The surface this nanobody covers is built from strands and their adjoining loops, with acidic, basic and greasy side chains side by side. It belongs to a PilZ domain-containing protein from the Rhizobium/Agrobacterium group.

Target sequence: MRTLKAARIILKSGFSTFNCIVKNISASGAKLTGDNFLELPDEFDLLLDGGKKVHCVVRWRKISEIGVEFA

Starting nanobody: QVQLQESGGGLVQAGGSLRLSCAASGRTSSILEMGWFRQAPGKEREFVAAIELRRGRTKYVDSVKGRFTISRDNSKNTVYLEMNSLKPEDTAVYYCGAADLISPRDTSPEVYDYWGQGTQVTVSS

A model of the two together, with the target as the first chain:
């Protein structure tokens, strides 16, 4: 489902957060757009609109898109 | 499009070494990952090693860890596979692949968009 909602990527290192847009989301994963995706670790947390936090594992990444699985 | 040209294959005795090269040309600015695959007679193409061109992160199939090293020279749009301690079971046609994405856990050839013609590596016992 296409959503175009803002979200935040949260790294385990603490204060590092990055804004992104959720383009598609399902029960099992999401496609995100944003900047600097080539530098992200292969796992991170995603803070969704409404406060829900979900753990993500990178399935694939491009320059400005990333496909994740929810763990 | 993107063209890939492998070189450096040949015949070598077991325990020997070879260095493969793969030069990319054409519209290379979108390529984010390059890798090496091999295909022995009667088998499917299998993953050997890959490297992220921007970050330099590498991955290897377990059977070549400690023996093979993948590296890149971005100024030449070229990746290398340094193969040491070669075994007869390494005998195969080695193919270079390139992809416009990075897939950390998926080593399937299906994630690669471009392929070279292959270079033969033969390891005699």
């Amino acid at each position: 489902m296409r959503t175009l909602k803002a979200a935040r990527i949260i790294l385990k290192s603490g204060f590092s957060t990055f804004n992104c847009i959720v383009k598609n989301i399902s029960a099992s994963g999401a496609k995100l757009t944003g900047d600097n995706f080539l530098e992200l670790p292969d796992e991170f947390d995603l803070l969704l609109d409404g406060g829900k936090k979900v753990h993500c594992v990178v399935r694939w990444r491009k320059i400005s898109e990333i496909g994740v699985e929810f763990a | 499009q993107v063209q890939l040209q492998e070189s450096g294959g040949g015949l070598v005795q077991a325990g020997g070494s070879l260095r493969l090269s793969c030069a990319a040309s054409g519209r290379t600015s979108s390529i984010l990952e390059m890798g090496w695959f091999r295909q022995a007679p009667g088998k499917e193409r299998e993953f050997v090693a890959a490297i992220e061109l921007r970050r330099g992160r590498t991955k290897y199939v377990d059977s070549v860890k400690g023996r093979f090293t993948i590296s890149r020279d971005n100024s030449k749009n070229t990746v290398y596979l340094e193969m040491n301690s070669l075994k007869p079971e390494d005998t195969a046609v080695y193919y270079c692949g390139a992809a416009d994405l990075i897939s950390p856990r998926d080593t399937s050839p299906e994630v690669y968009d471009y392929w070279g013609q292959g270079t033969q590596v033969t390891v005699s016992s």

Numbering is sequential along each chain and follows no antibody scheme. Every structure and binding outcome here is a computer prediction, not a measurement.

At the start, the binder's CDR3 lies along target residues V57 to K62, its CDR2 faces the target loop from L38 to D42, and L32 in its CDR1 rests against target L38, K62 and I63. Each variant is made from the best design so far, the current lead.

## Variant 1: R54N/R57Y/L101E

In the binder's CDR2, R54 rests on target L38 and R57 forms a salt bridge with target D42. In CDR3, L101 lies against target W60 and K62.

For this binder, the three edits are predicted to hinder binding, and they are dropped. N54 still meets target L38, but Y57 finds no lasting partner and E101 loses target W60. Binder R55 takes over the salt bridge. Putting a charge beside the tryptophan may be costly, though no single edit can be blamed.

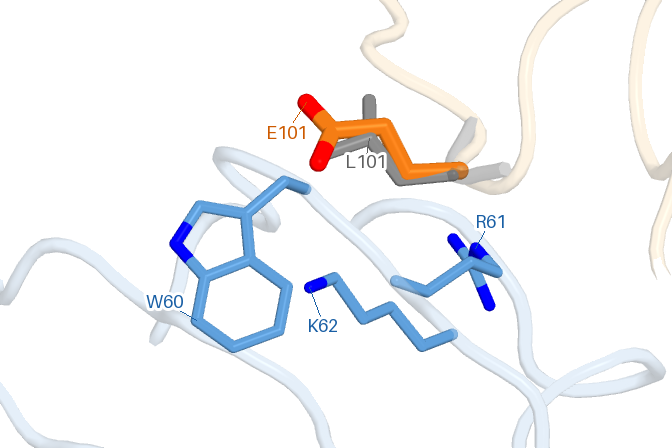
L101E beside target W60, R61 and K62, with the old side chain in gray, the new one in orange and target residues in blue. Only one of the repeated predictions is pictured each time, with dashes for its possible hydrogen bonds; the text counts only contacts that most of the models share.

## Variant 2: R55Q/I102Y/P104H

Binder R55 hydrogen-bonds to the backbone of target E39 and L40. I102 leans on target R61 and pairs with it backbone to backbone, while P104 sits against target D42 and V58.

The computed consequence for complex formation is a loss. Y102 keeps the backbone pairing and H104 reaches target V58 through R61, but Q55 only grazes target L38. The new contacts may not repay the lost hydrogen bonds, although the edits cannot be judged separately.

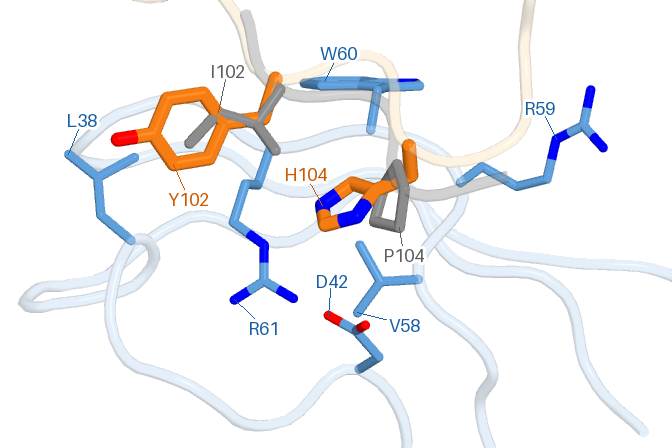
P104H and I102Y with target L38, D42 and V58 through R61.

## Variant 3: I102W

This edit puts the largest aromatic side chain where the binder's isoleucine lies against target R61.

In the presence of I102W, predicted binding appears greatly diminished. The model cannot place the binder reliably, so there are no new contacts to read. One possibility is that tryptophan fits poorly where the two backbones must approach closely.

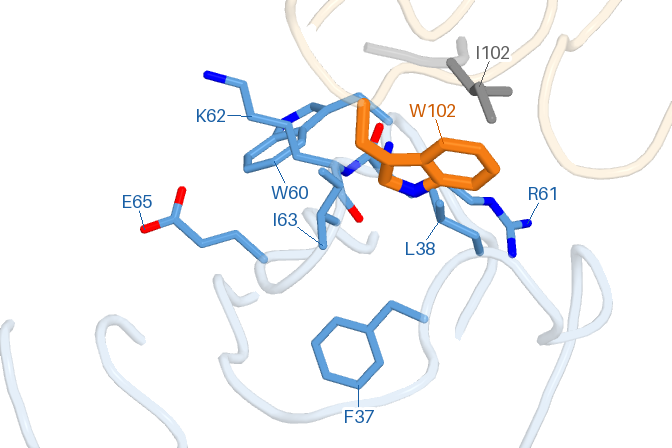
I102W laid onto the current lead's pose, near target F37, L38, W60 through I63 and E65.

## Variant 4: R54A/R57K/R105Y

Three binder arginines change: R54 touches target L38, R57 pairs with target D42, and R105 in CDR3 forms a salt bridge with target E43 while resting on target V57.

Our model suggests that this set enhances recognition of the target, and it becomes the current lead. A54 keeps target L38, K57 keeps target D42, and Y105 keeps target V57 without the salt bridge. Binder R55 now also pairs with target D42. Trimming positive charge may help on a surface with basic residues of its own, but the credit belongs to the set.

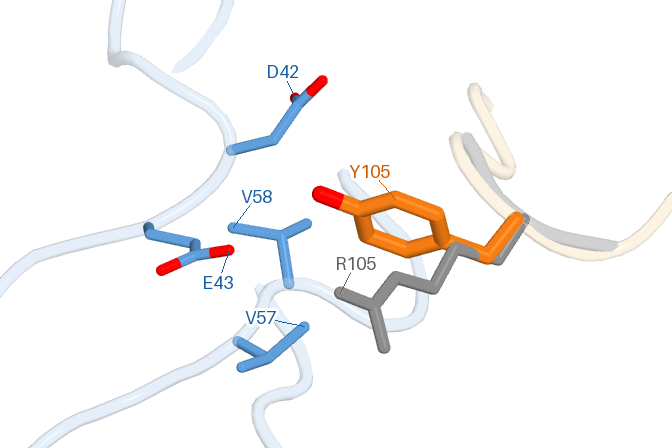
R105Y with target D42, E43, V57 and V58.

## Variant 5: D100W/L101Y/P104H

In the binder's CDR3, D100 only brushes target K62, L101 covers target W60 and K62, and P104 meets target D42 and V58.

For this binder, the combination is expected to hinder binding severely. No dependable complex emerges. Three larger rings in one short stretch may crowd or reshape the loop.

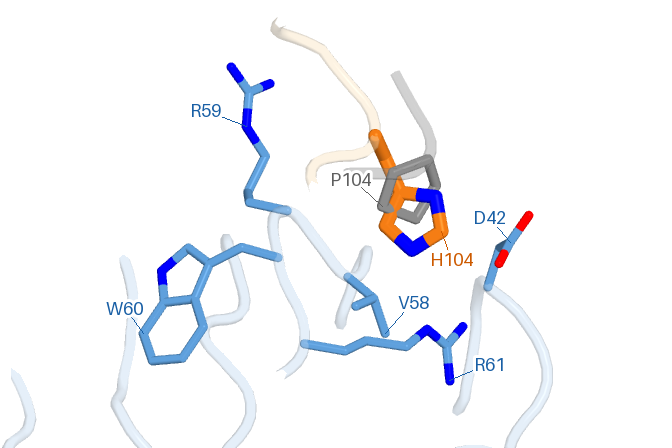
P104H with target D42 and V58 through R61.

## Variant 6: Y105V

The binder's Y105 rests on target V57. Valine keeps the position hydrophobic but is shorter and branches next to the backbone.

The predicted consequence is a large loss in complex formation. The binder has no clear placement, perhaps because valine cannot cover the surface that the ring reaches.

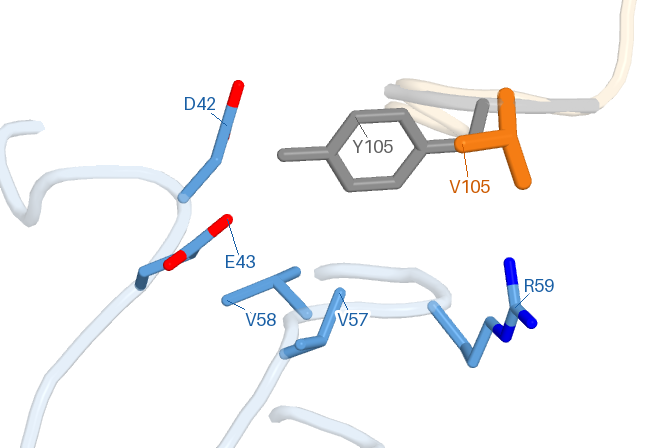
Y105V with target D42, E43 and V57 through R59.

## Variant 7: D100Y

Binder D100 sits at the edge of the interface, in glancing contact with target K62. Tyrosine removes its charge and adds a ring.

With D100Y present, modelled binding appears diminished. Y100 makes the same marginal contact, so the contacts do not explain the drop. A longer-range attraction between the acid and the target lysine may be lost.

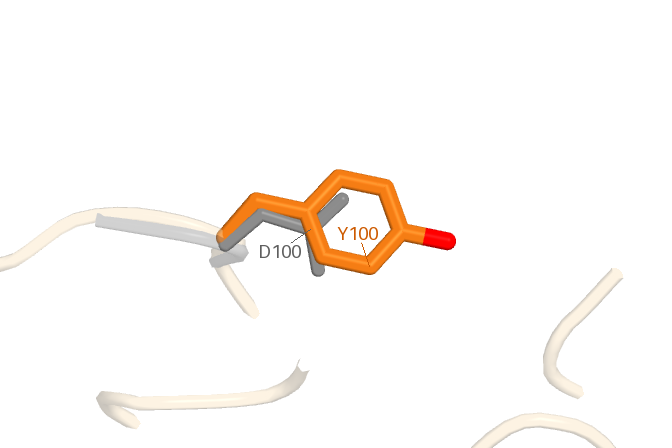
D100Y, with no target residue close enough to be drawn.

## Variant 8: D100E

Here the same binder aspartate, on the fringe of target K62, grows by one carbon and keeps its charge.

Our model suggests that D100E leaves recognition about the same, so the current lead retains D100. Glutamate also just skims the lysine. Set beside the tyrosine result, this hints that charge matters more here than exact length.

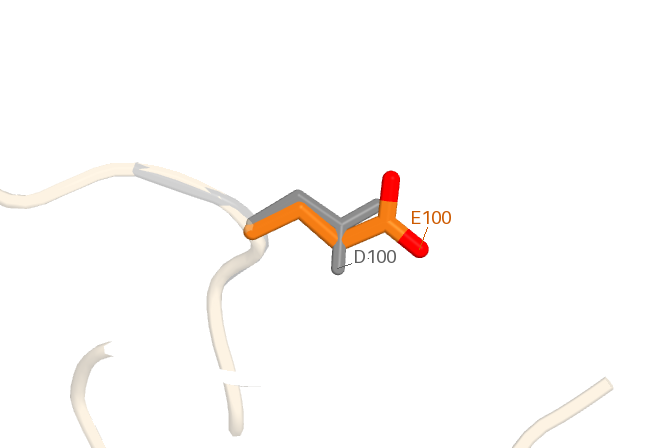
D100E, with no target residue near enough to show.

## Variant 9: Y105W

The binder tyrosine lying on target V57 gives way to a broader, two-ring side chain.

For this binder, Y105W is predicted to hinder binding. Yet W105 keeps target V57, adds target R59 and hydrogen-bonds to the backbone of target V58. These contacts do not account for the result, a reminder that touching more of the target need not mean fitting it better.

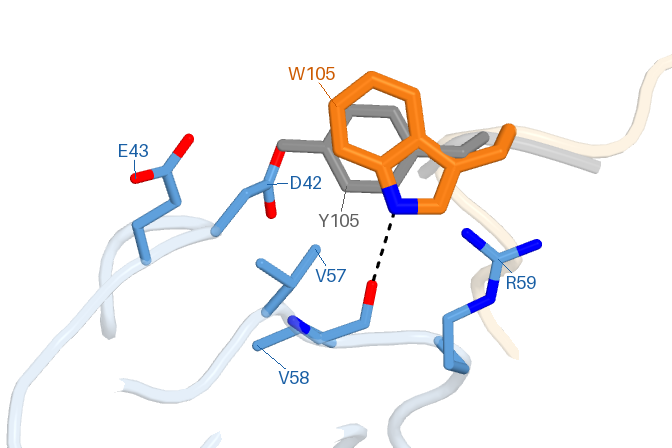
Y105W with target D42, E43 and V57 through R59.

## Variant 10: Y105P

Proline replaces the binder's aromatic contact with target V57, directly after another proline at 104.

The computed effect on complex formation is a large loss, and no trustworthy arrangement of the two proteins is found. Losing the aromatic ring may be enough, as with valine, and consecutive prolines could also restrict the loop's shape.

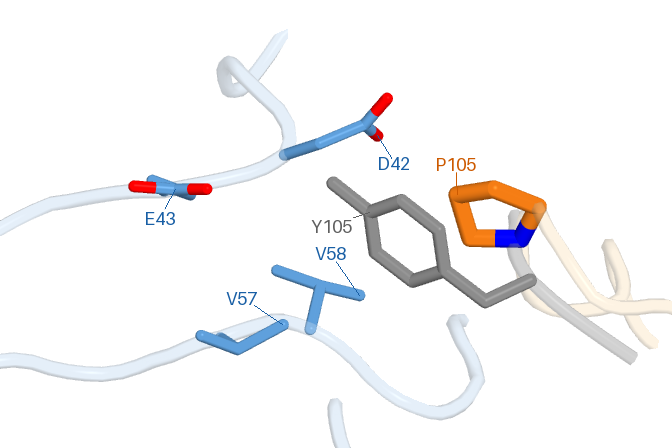
Y105P with target D42, E43, V57 and V58.

## Variant 11: S103H

In the current lead, S103 in CDR3 makes only faint contact with target R59 and W60. Histidine offers a larger, flat side chain.

In the presence of S103H, predicted binding appears enhanced, and the edit joins the current lead. H103 settles against target W60, while binder R55 gives up a contact with target E39. The likely benefit is that a ring covers tryptophan surface that serine hardly reaches.

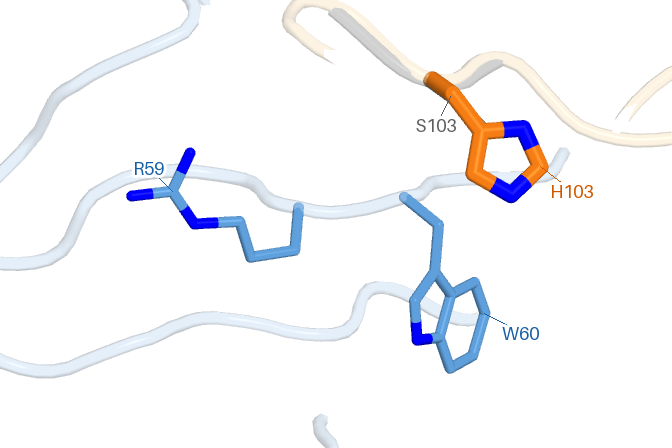
S103H with target R59 and W60.

## Variant 12: I102G

Binder I102 meets target R61 through both side chain and backbone. Glycine removes the side chain altogether.

Our model suggests that I102G strongly hinders recognition, leaving the binder's position uncertain. Glycine can form backbone hydrogen bonds in principle, so isoleucine probably adds packing and stiffness that hold this segment in register.

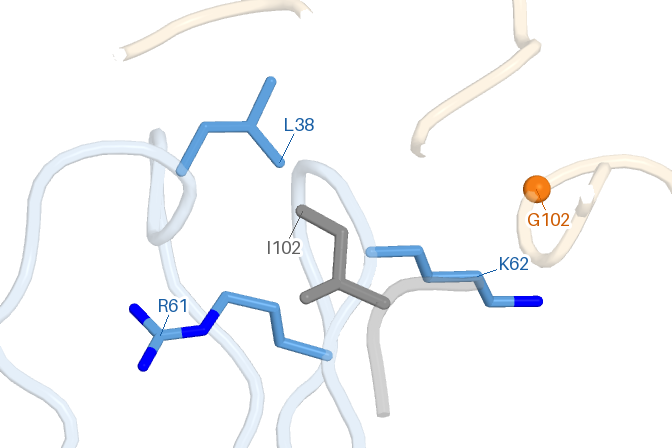
I102G laid onto the current lead's pose, near target L38, R61 and K62.

## Variant 13: P104K

The binder's P104 nestles against target D42 and V58. Lysine brings a long, flexible, positive side chain to that spot.

For this binder, P104K is expected to hinder binding badly. The model gives no reliable complex to inspect. A nearby acid does not guarantee a useful salt bridge, and proline's compact shape and constrained backbone may be what this position needs.

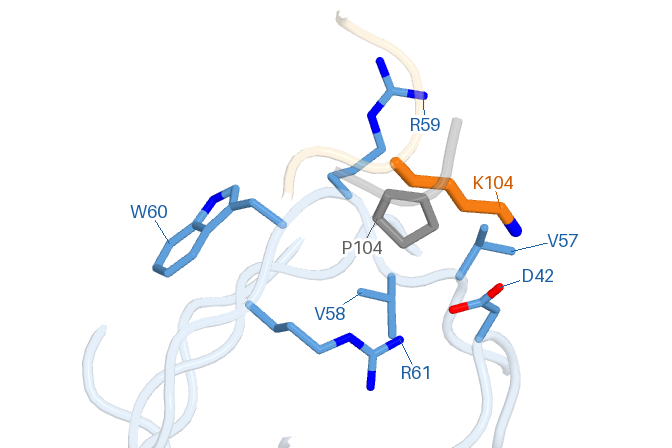
P104K with target D42 and V57 through R61.

## Variant 14: I102F

Phenylalanine keeps binder position 102 hydrophobic, exchanging the branched side chain on target R61 for a flat ring.

The predicted consequence for complex formation is a large loss, with no convincing docked structure. Alongside tryptophan and glycine, this suggests that isoleucine's particular shape matters. Tyrosine here does allow a modelled complex in variant 2, but with two other edits and in a design that also falls behind.

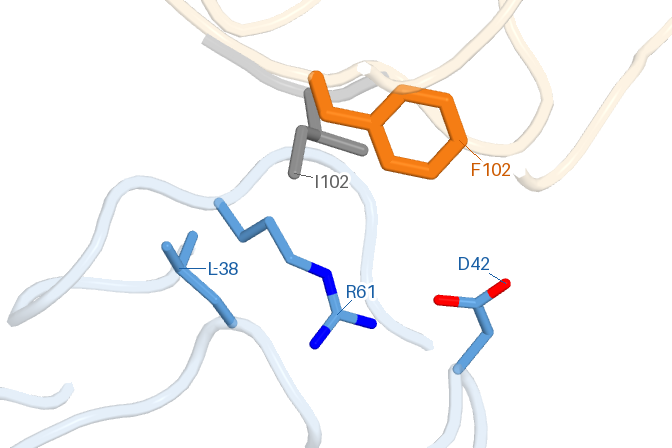
I102F with target L38, D42 and R61.

## Variant 15: H103Y

Binder H103 lies against target W60, and this edit trades one aromatic ring for another.

With H103Y present, computed binding appears essentially unaffected, and histidine stays. Y103 rests on the same tryptophan, which suggests that either ring can supply the useful surface.

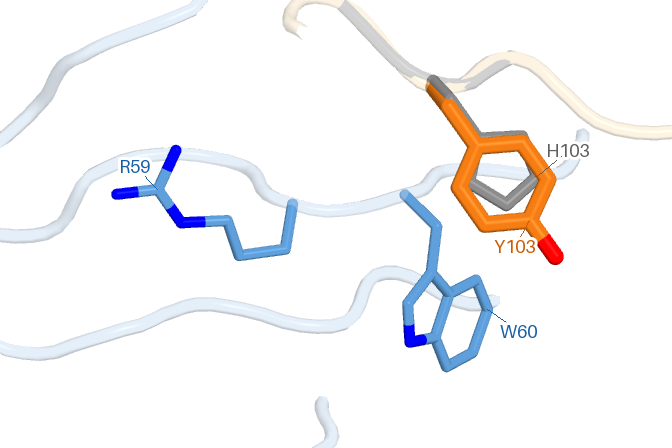
H103Y with target R59 and W60.

## Variant 16: L101V

The binder's L101 touches target W60 and K62. Valine is one carbon smaller and branches closer to the backbone.

Our model suggests that L101V enhances recognition, and it is carried into the current lead. V101 has the same two partners, so the contacts alone offer no explanation. Valine's preference for an extended backbone may help neighboring I102 pair with the target strand.

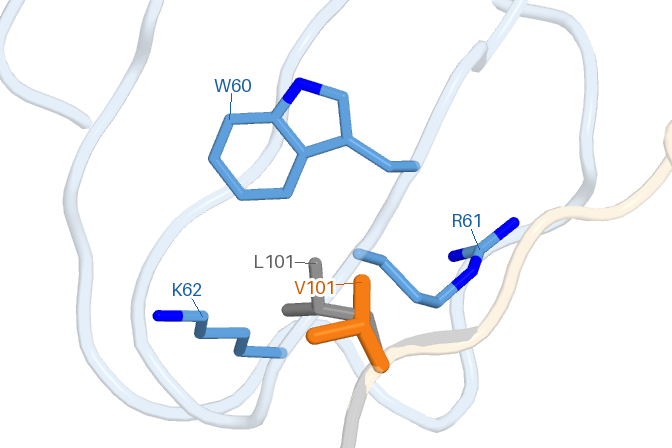
L101V with target W60, R61 and K62.

## Variant 17: R55L

In CDR2, binder R55 hydrogen-bonds to the backbone of target L40 and forms a salt bridge with target D42, though it also sits near the positive target R61.

For this binder, R55L is predicted to hinder binding greatly. L55 touches target E39 but can make neither polar interaction, and binder K57 now lies near the like charge of target R61. The arginine's bonds seem to outweigh any repulsion it suffers.

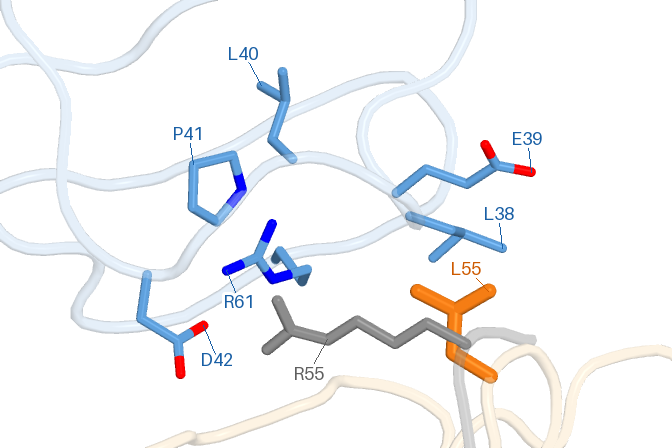
R55L with target L38 through D42 and R61.

## Variant 18: H103D

The binder histidine on target W60 becomes a short, negatively charged aspartate.

The modelled consequence is a large loss in complex formation. D103 still touches the tryptophan, but binder P104 loses target D42 and V58, and binder Y105 trades a contact with target D42 for one with target R59. An acid probably suits the aromatic surface poorly, and the disturbance seems to spread along CDR3.

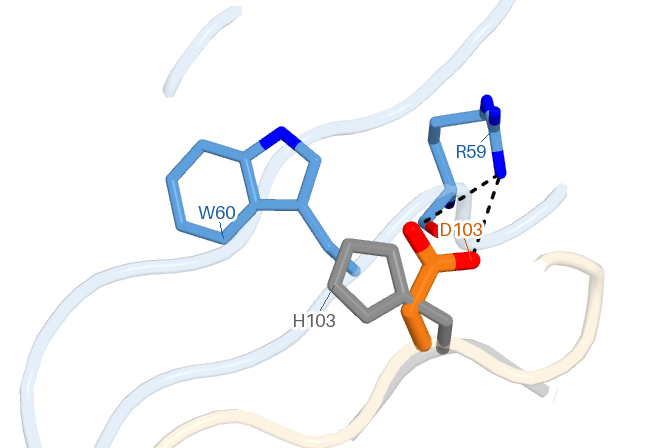
H103D with target R59 and W60.

## Variant 19: R55H

Histidine, shorter and mostly uncharged, replaces the binder arginine that holds target D42 and the backbone of target L40.

In the presence of R55H, predicted binding appears diminished, so arginine stays. H55 rests on target L38 without either polar interaction, and binder A54 loses its own contact with that leucine. As with R55L, the likely shortfall is in reach and charge.

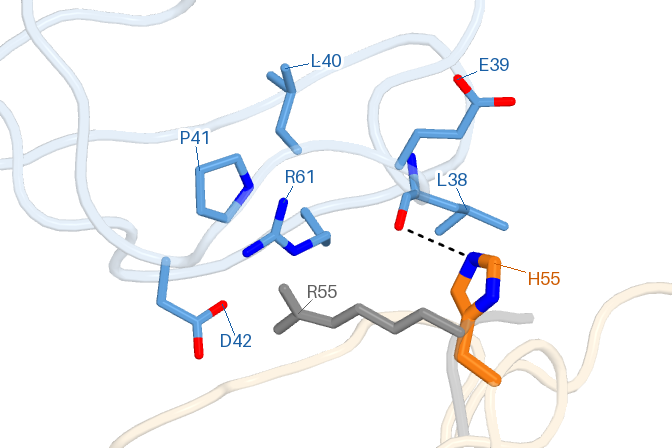
R55H with target L38 through D42 and R61.

## What this target wants from a binder

The best design overall is variant 16, which carries R54A/R57K/L101V/S103H/R105Y. It is predicted to bind far better than the starting nanobody, and its interface is modelled with confidence.

Final nanobody: QVQLQESGGGLVQAGGSLRLSCAASGRTSSILEMGWFRQAPGKEREFVAAIELARGKTKYVDSVKGRFTISRDNSKNTVYLEMNSLKPEDTAVYYCGAADVIHPYDTSPEVYDYWGQGTQVTVSS

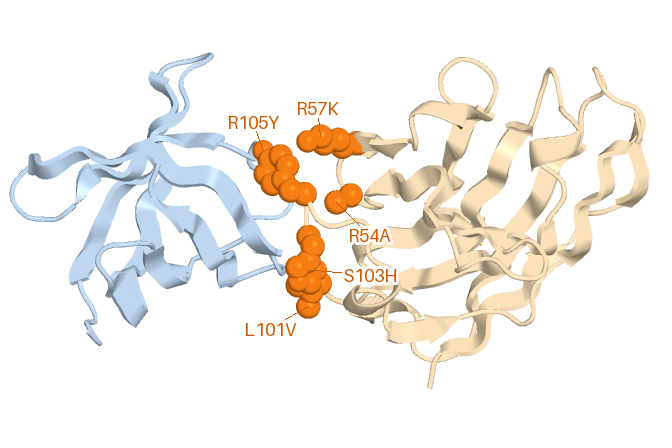
The whole final complex, with the target in pale blue, the binder in pale orange and side chains that differ from the start as orange spheres.

The predictions favor a CDR3 closely fitted to the target strand. At its center is I102, paired backbone to backbone with target R61. Around it, they favor a compact valine at 101 against target W60 and K62, a histidine or tyrosine ring at 103 on target W60, proline at 104 against target D42 and V58, and tyrosine at 105 on target V57. At the rim, either acid serves at binder position 100.

In CDR2, they favor arginine at 55, long enough to reach both target D42 and the backbone of target L40. Binder K57 adds another salt bridge to that aspartate, and binder A54 joins CDR1's L32 on target L38, although those three are never tested alone.

The predictions argue against swapping binder I102 for glycine or an aromatic, placing an acid at 103, replacing P104, or giving up the charge at 55 or 100. At 105, tyrosine beats both the smaller side chains and tryptophan. On this surface, extra bulk or extra contacts are no assurance of better predicted binding, and shape and well-placed charge appear to count for more.